# Substitutions in a minibinder against tRNA (guanine-N(7)-)-methyltransferase

The target is tRNA (guanine-N(7)-)-methyltransferase from Candidatus Saccharibacteria.

Target sequence: MLDPNDFIISRKRKKYRFAKFANSPLCYEFDEWAKQAIDVVEVGAGNGLFSVELAARYPERQFVALDVKGDRLQHGAYQAAERGLTNVRFVRARADQLLELFEAGSLALIWVTFPDPFPRKRSAGRRLTNPTFLTKYRELLAPRGMLHLKHDNRDFFHWSLEQLVSDGWHIEELSFDLHESELSNDYKILTTYEQRWLSEGLVTNFVKACPYR

Starting binder sequence: MLISQEEKEEILEEFGLEGEESDEELKEAFIELMYEFIQDESDLELAKKFAKTNSIEDIYEVLGYMVAASQNFKTDGEYWDKAFDKIEEYLAQ

Co-folded model of the target and the binder:
């Protein structure tokens, strides 16, 4: 068991973060969001800082960071506002609600960044790369759209590759050590998770896949 | 399974609850908290059924696993598996 003192979070800070989400003009509850033109969605975005950095690099593209945890998303929203970004928004919703949030066939890119791995076989249906979610990603992606996944858990990543291949996706790029690879620097933008754990030996796996071809 | 009053207070503190909640208010808070950790509607309905049919003590036990998940950034998926295991175990009784 990990030491609880390393992870203690003040209850007052959690309530405060929910209020910050509600007060941000960049944050949306599921029921507040109206479908609109979006280029890139990060599913399971956590605090959304990965999407903030991408949005800063591509001001002509529209980004959404999607997560169930509004208290996490508010952090990215306030960072985006501080940087004057207007092309990234933060939506509190479940991944099974994706088809209600975005137009079919419209997304250029879906990022899935370090989703919960749910290591037991009986929990595989909760993994964001299981066939139920892959079907939703396929429906949302434009004909040349891509899914990007990065993850440190080797069993989860290998299982996800099996799901992609068996579901007919085409693997375009693959690395079992992203940060040492020759792949795009955009993929190497550090999530908060990676910043925390890379010095502890975390190795990031990466795949880029296309549902059409 | 019974948990200590100290453990209950730690759980409430983690989720920003004051300890003054009625049983019904705690059940509603549990659903709100579960909503923030669930990715599909079938798991949400499982949590709602659990809260409706089970005791406050049972809810506290599941909340304990949710605290562990929130505090163990690298291994939180394991604690979520345990939380769902407990919900399913109680509902099978």
């Amino acid at each position: 068991m990990l030491d609880p003192n390393d992870f203690i979070i003040s209850r007052k800070r959690k309530k405060y973060r929910f209020a910050k989400f509600a007060n941000s003009p960049l944050c949306y509850e599921f029921d507040e969001w109206a479908k609109q033109a979006i280029d890139v969605v990060e599913v399971g975005a956590g605090n959304g800082l990965f999407s903030v950095e991408l949005a800063a690099r591509y001001p002509e593209r529209q980004f959404v960071a999607l997560d169930v945890k509004g208290d996490r998303l508010q952090h990215g929203a306030y960072q985006a506002a501080e940087r004057g970004l207007t092309n990234v928004r933060f939506v509190r919703a479940r991944a099974d609600q994706l088809l209600e949030l975005f137009e079919a066939g419209s997304l250029a890119l879906i990022w899935v960044t370090f989703p919960d791995p749910f290591p037991r076989k009986r929990s595989a249906g909760r993994r964001l790369t299981n066939p139920t979610f892959l079907t939703k990603y396929r429906e949302l992606l434009a004909p040349r759209g891509m899914l990007h996944l990065k993850h440190d858990n080797r069993d989860f990543f290998h299982w996800s590759l099996e799901q992609l291949v068996s579901d007919g996706w085409h693997i375009e790029e693959l690395s079992f050590d992203l940060h040492e690879s020759e792949l795009s620097n955009d993929y190497k933008i550090l999530t908060t998770y990676e910043q925390r754990w890379l010095s502890e030996g975390l190795v990031t796996n990466f795949v880029k896949a296309c549902p059409y071809r | 399974m019974l948990i200590s009053q100290e453990e209950k207070e730690e759980i409430l503190e983690e989720f920003g609850l004051e300890g003054e909640e009625s049983d019904e208010e705690l059940k509603e808070a549990f659903i709100e908290l579960m909503y923030e950790f669930i990715q599909d509607e079938s798991d949400l309905e499982l949590a709602k059924k659990f809260a409706k049919t089970n005791s406050i003590e049972d809810i506290y036990e599941v909340l304990g696993y949710m605290v562990a998940a929130s505090q163990n950034f690298k291994t939180d998926g394991e604690y979520w598996d345990k939380a769902f295991d407990k919900i399913e175990e109680y509902l099978a009784q």

All structures and binding changes described here are computed predictions, not laboratory measurements.

## Q to M at position 71 and E to F at position 78

This double substitution is predicted to impair binding, so the starting sequence remains the working design. Binder Q71, in helix 4, has no stable contact with the target, and E78, in helix 5, only grazes target P119. The mutant cannot be placed reliably, and these sparse contacts do not explain why.

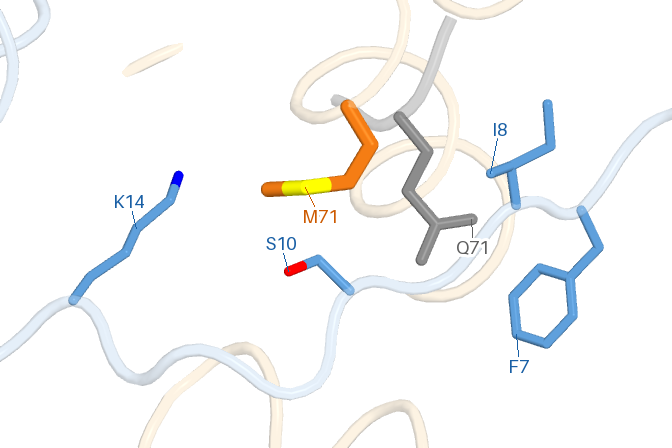
Q to M at position 71, with the old side chain gray, the new one orange, and target F7, I8, S10 and K14 blue. Here and below, any dashes link polar atoms that lie close in one sampled model; the description keeps to bonds found in a majority of the models.

## E to Q at position 36

With glutamine here, the modelled interface deteriorates. Binder E36, in helix 2, lies near the like charge of target D71, so neutralizing it might seem helpful. Instead the binder's placement becomes uncertain, suggesting that the negative charge contributes more than it costs.

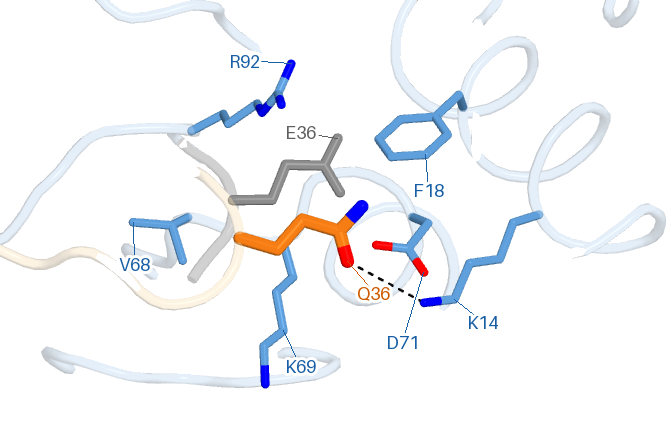
E to Q at position 36, with target K14, K69 and D71.

## E to Y at position 41 and D to V at position 81

The pair is predicted to impair binding. Binder E41, in helix 3, forms a salt bridge with target R94. Binder D81, in helix 5, rests against target F118, pairs with R120 and hydrogen-bonds to S123. Neither replacement is charged, which may explain why the mutant finds no dependable position, though their effects cannot be separated.

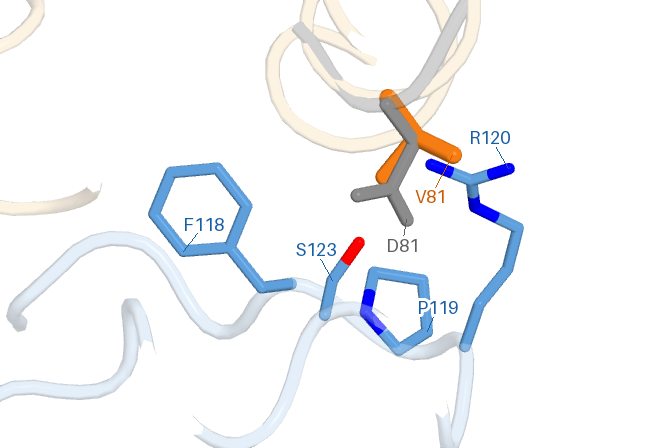
D to V at position 81, overlaid on the earlier design's pose, with target F118, R120 and S123.

## E to D at position 36

Predicted binding is essentially unchanged, and E36 stays. The shorter aspartate remains near target D71, but forms a salt bridge with K14 and touches K69. Compared with glutamine, this suggests that charge matters more here than length.

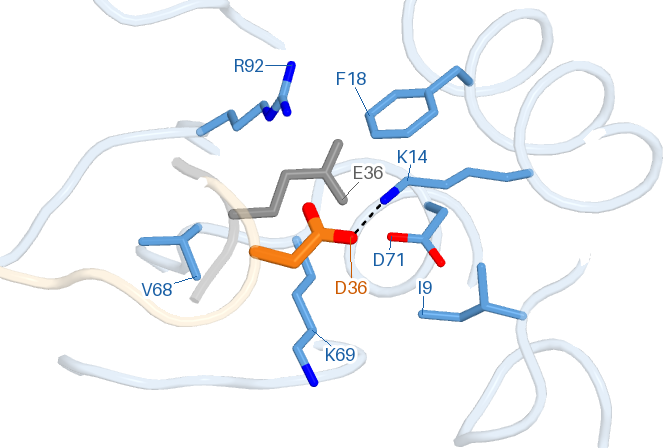
E to D at position 36, with target K14, K69 and D71.

## D to E at position 85

The modelled interface holds steady, and the substitution is not kept. Binder D85, in helix 5, forms salt bridges with target R120 and R122, whereas glutamate simply lies against R120. Those exact pairings appear dispensable, at least while the residue stays acidic.

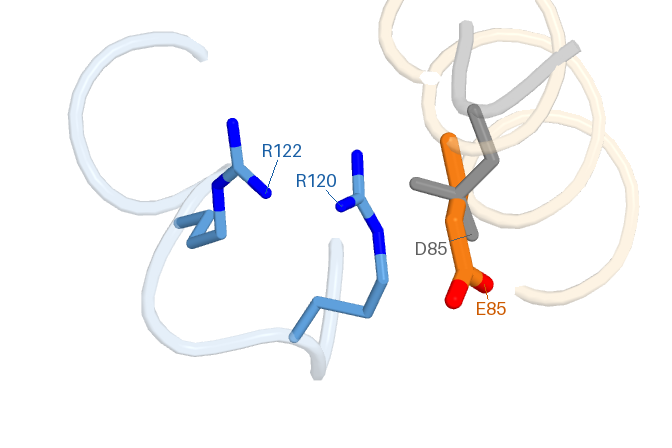
D to E at position 85, with target R120 and R122.

## D to R at position 85

Reversing this charge is predicted to impair binding. The binder loses the acid that paired with target R120 and R122, and its placement becomes unreliable. Since glutamate is tolerated, repulsion between arginines is a plausible cause.

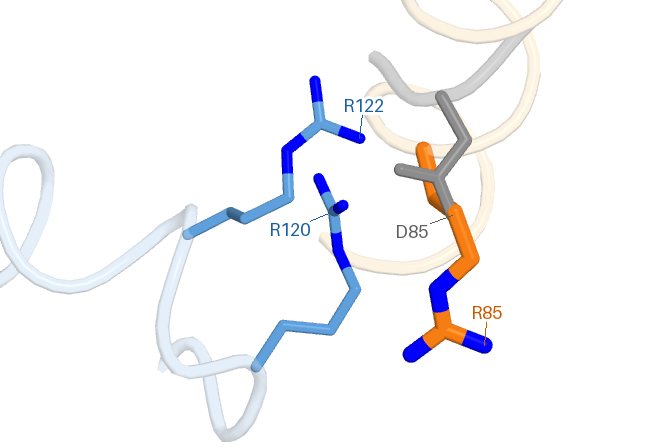
D to R at position 85, with target R120 and R122.

## E to I at position 36

The modelled interface deteriorates with isoleucine, leaving no trustworthy arrangement to inspect. Like glutamine, it removes the binder's charge near target D71. Both neutral residues fare worse than either acid, perhaps because target K14 and K69 favor a negative neighbor.

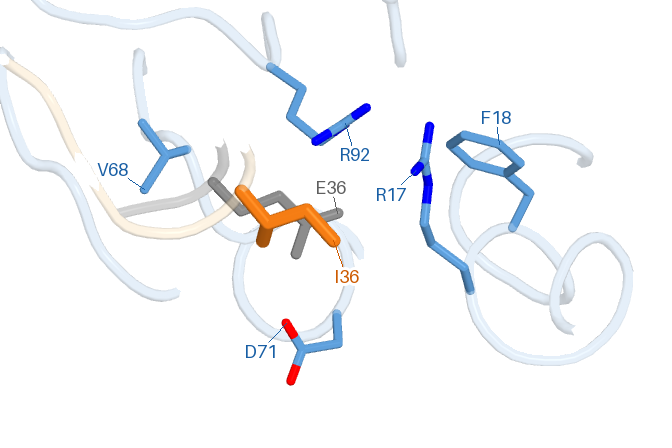
E to I at position 36, with target F18, V68, D71 and R92.

## F to E at position 73

This substitution is predicted to improve binding, and the mutant becomes the working design. Binder F73, in a loop, leans against target W197. Glutamate keeps that contact, touches Y193, and adds a hydrogen bond to W197 and a salt bridge with R196. This target helix offers polar partners as well as aromatic surface, which probably suits a carboxylate better than a phenyl ring.

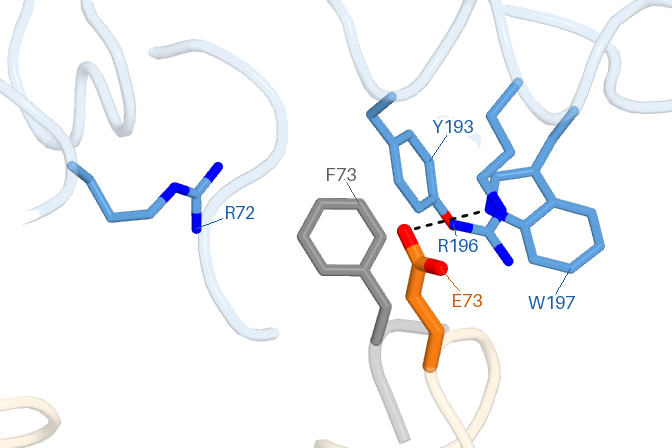
F to E at position 73, with target Y193, R196 and W197.

## E to S at position 41

Serine makes little difference to predicted binding, so E41 remains. The binder's backbone hydrogen bond to target D96 survives, while the salt bridge with target R94 disappears and binder D40 loses contact with D96. The salt bridge thus seems inessential, hinting that the earlier double mutant suffered from losing D81 or from tyrosine's bulk.

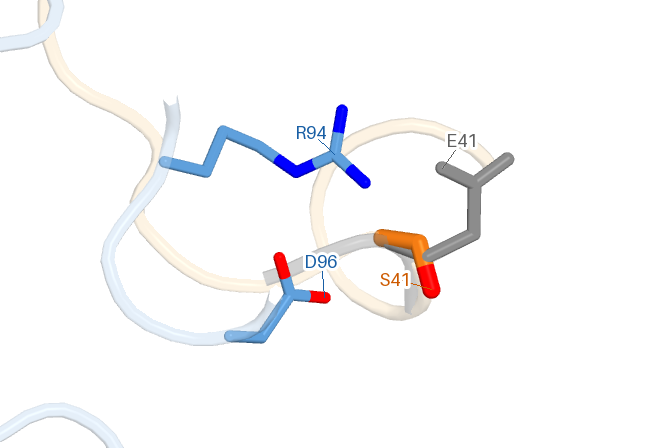
E to S at position 41, with target R94 and D96.

## D to T at position 43 and E to N at position 88

The modelled interface deteriorates sharply. Binder D43, in helix 3, and E88, in helix 5, both form salt bridges with target R126, and with both neutralized the binder has no convincing placement. An acidic partner for R126 appears important, although neither substitution is tested alone.

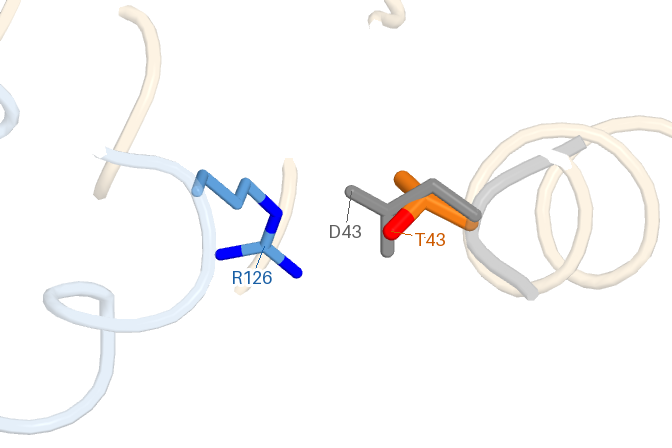
D to T at position 43, with target R126.

## E to D at position 36, alongside E73

Predicted binding again stays about level, and E36 is retained. In the current working design, E36 forms a salt bridge with target K14. Aspartate loses it while remaining against target K69 and near D71, so the charge itself seems to count for more than any particular pairing.

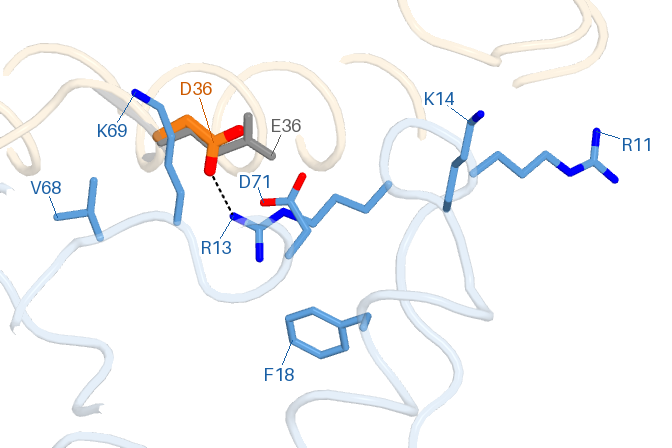
E to D at position 36, with target K14, F18, K69 and D71.

## D to E at position 76

The modelled interface improves, and E76 joins the working design. Binder D76, in helix 5, sits near the like charge of target D116. Glutamate has the same neighbor but also forms a salt bridge with target K69, plausibly thanks to its longer reach.

The binder also shifts, so the benefit may be distributed. Its K74 now pairs with target D152 and touches Y193, while its Y35, E36 and F84 lose packing against target R92, K69 and F118, respectively.

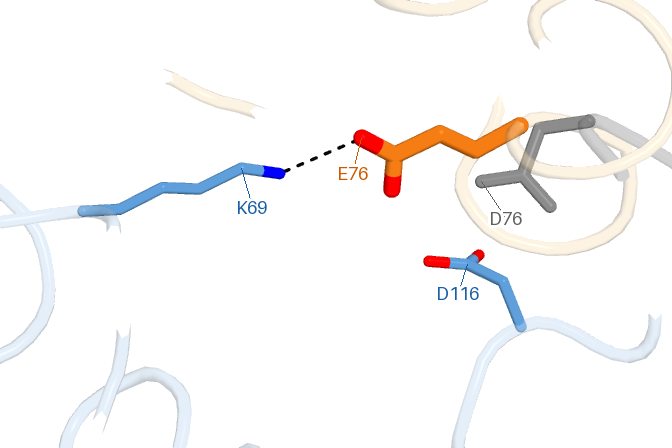
D to E at position 76, with target K69 and D116.

## D to I at position 40

Isoleucine is predicted to improve binding and is carried forward. Binder D40, in a loop, lies against target D96, whereas I40 meets target F133. Exchanging contact between acids for hydrophobic packing is the likely advantage. Elsewhere, the backbones of binder E36 and G77 gain hydrogen bonds to target K69 and D116, while binder D81 loses its bond to the backbone of target R120.

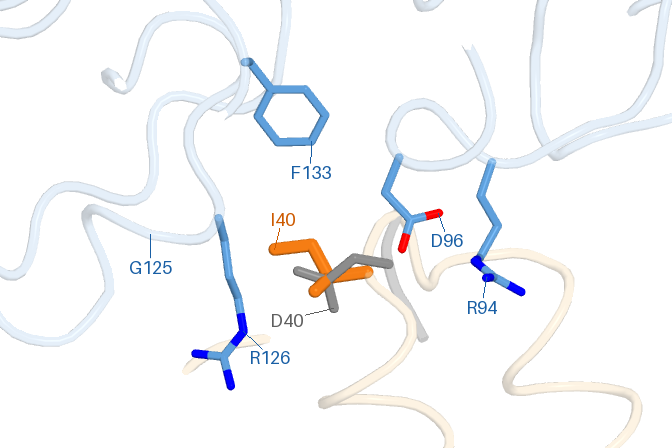
D to I at position 40, with target D96 and F133.

## Y to E at position 35 and W to L at position 80

With these substitutions the modelled interface improves, and both enter the working design. Binder Y35, in helix 2, only brushes target V68 and R92, and glutamate just skims V68. In helix 5, binder W80 has no consistent target contact, but leucine settles against target F118. Binder D43 meanwhile loses packing against target R126. The smaller hydrophobic residue may fit F118 better, but neither substitution can be credited alone.

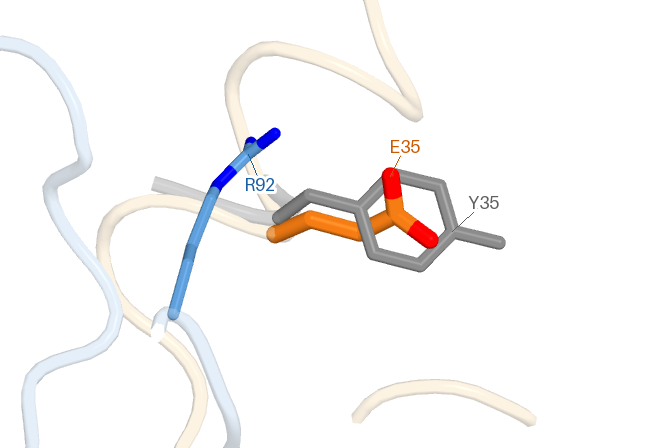
Y to E at position 35, with target R92.

## F to Y at position 15 and E to H at position 76

This mutant is predicted to impair binding and is set aside. The backbone of binder F15, in helix 1, hydrogen-bonds to target R11, while tyrosine makes only glancing contact with S10 and R11. Binder H76 hydrogen-bonds to target D116 but gives up the salt bridge with K69.

Binder E32 gains a salt bridge with target R11, and binder D81 loses its bridge to target R120. The result fits a useful role for E76 without isolating it.

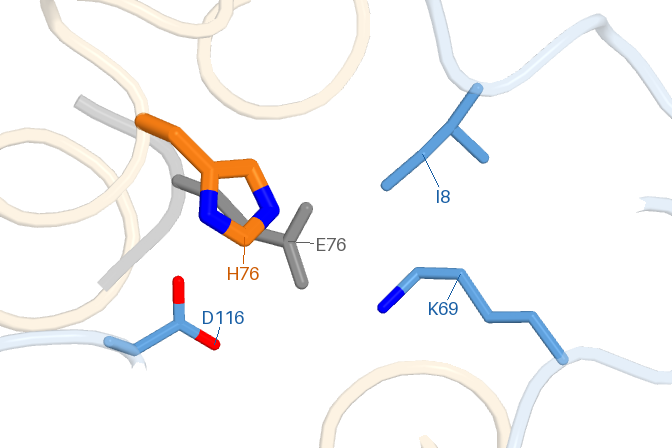
E to H at position 76, with target I8, K69 and D116.

## F to N at position 37

The modelled interface deteriorates, so F37 stays. Either residue, in binder helix 2, makes only marginal contact with target V68 and K69, so direct contacts explain little. Elsewhere, binder I40 and D43 gain packing against target R126, but losses include binder E36's contact with target F18 and binder D81's salt bridge with target R120. Phenylalanine may support the interface indirectly.

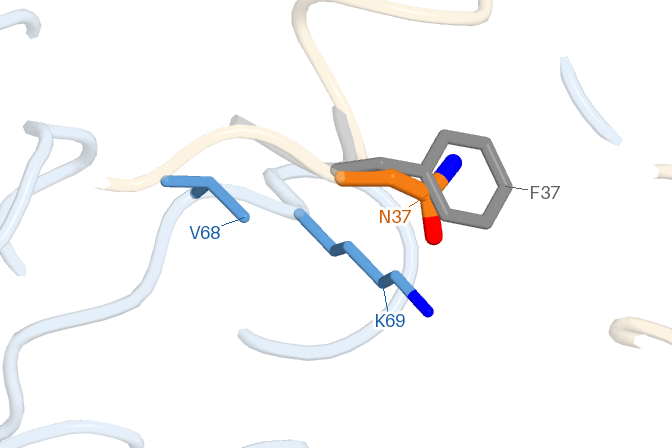
F to N at position 37, with target V68 and K69.

## Q to D at position 39 and Q to N at position 71

Predicted binding hardly moves, and neither substitution is kept. Like Q39, binder D39 nestles against target A95 and L128 and hydrogen-bonds to the backbones of A95 and D96. Binder N71 keeps the contact Q71 now makes with target F7, but loses D6. Largely preserved contacts probably explain the tolerance.

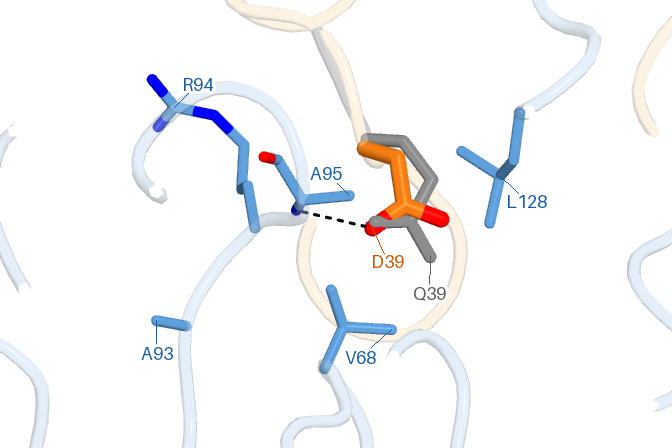
Q to D at position 39, with target R94, A95 and L128.

## The final design and what the target favors

The best design carries Y to E at position 35, D to I at position 40, F to E at position 73, D to E at position 76 and W to L at position 80. Together they are predicted to improve binding greatly over the start, and the interface is modelled with confidence.

Final binder sequence: MLISQEEKEEILEEFGLEGEESDEELKEAFIELMEEFIQIESDLELAKKFAKTNSIEDIYEVLGYMVAASQNEKTEGEYLDKAFDKIEEYLAQ

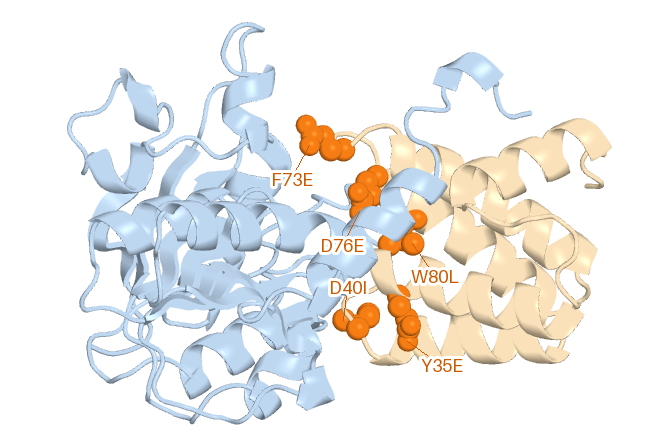
The final complex, with the target pale blue, the binder pale orange and side chains that differ from the start as orange spheres.

The predictions favor acidic binder residues facing the target's lysines and arginines: E73 at R196, E76 at K69, D43 at R126, and D81 and D85 around R120. Either acid serves at binder positions 36 and 85, while position 76 prefers the longer glutamate. Aliphatic side chains appear to suit the target's phenylalanines, with binder I40 against F133 and L80, tested only together with E35, against F118. Binder positions 39 and 41 tolerate replacements that preserve their backbone hydrogen bonds.

The predictions disfavor neutralizing binder position 36, placing arginine at 85, replacing F37 with asparagine and, most strongly, removing the acids at 43 and 88 together.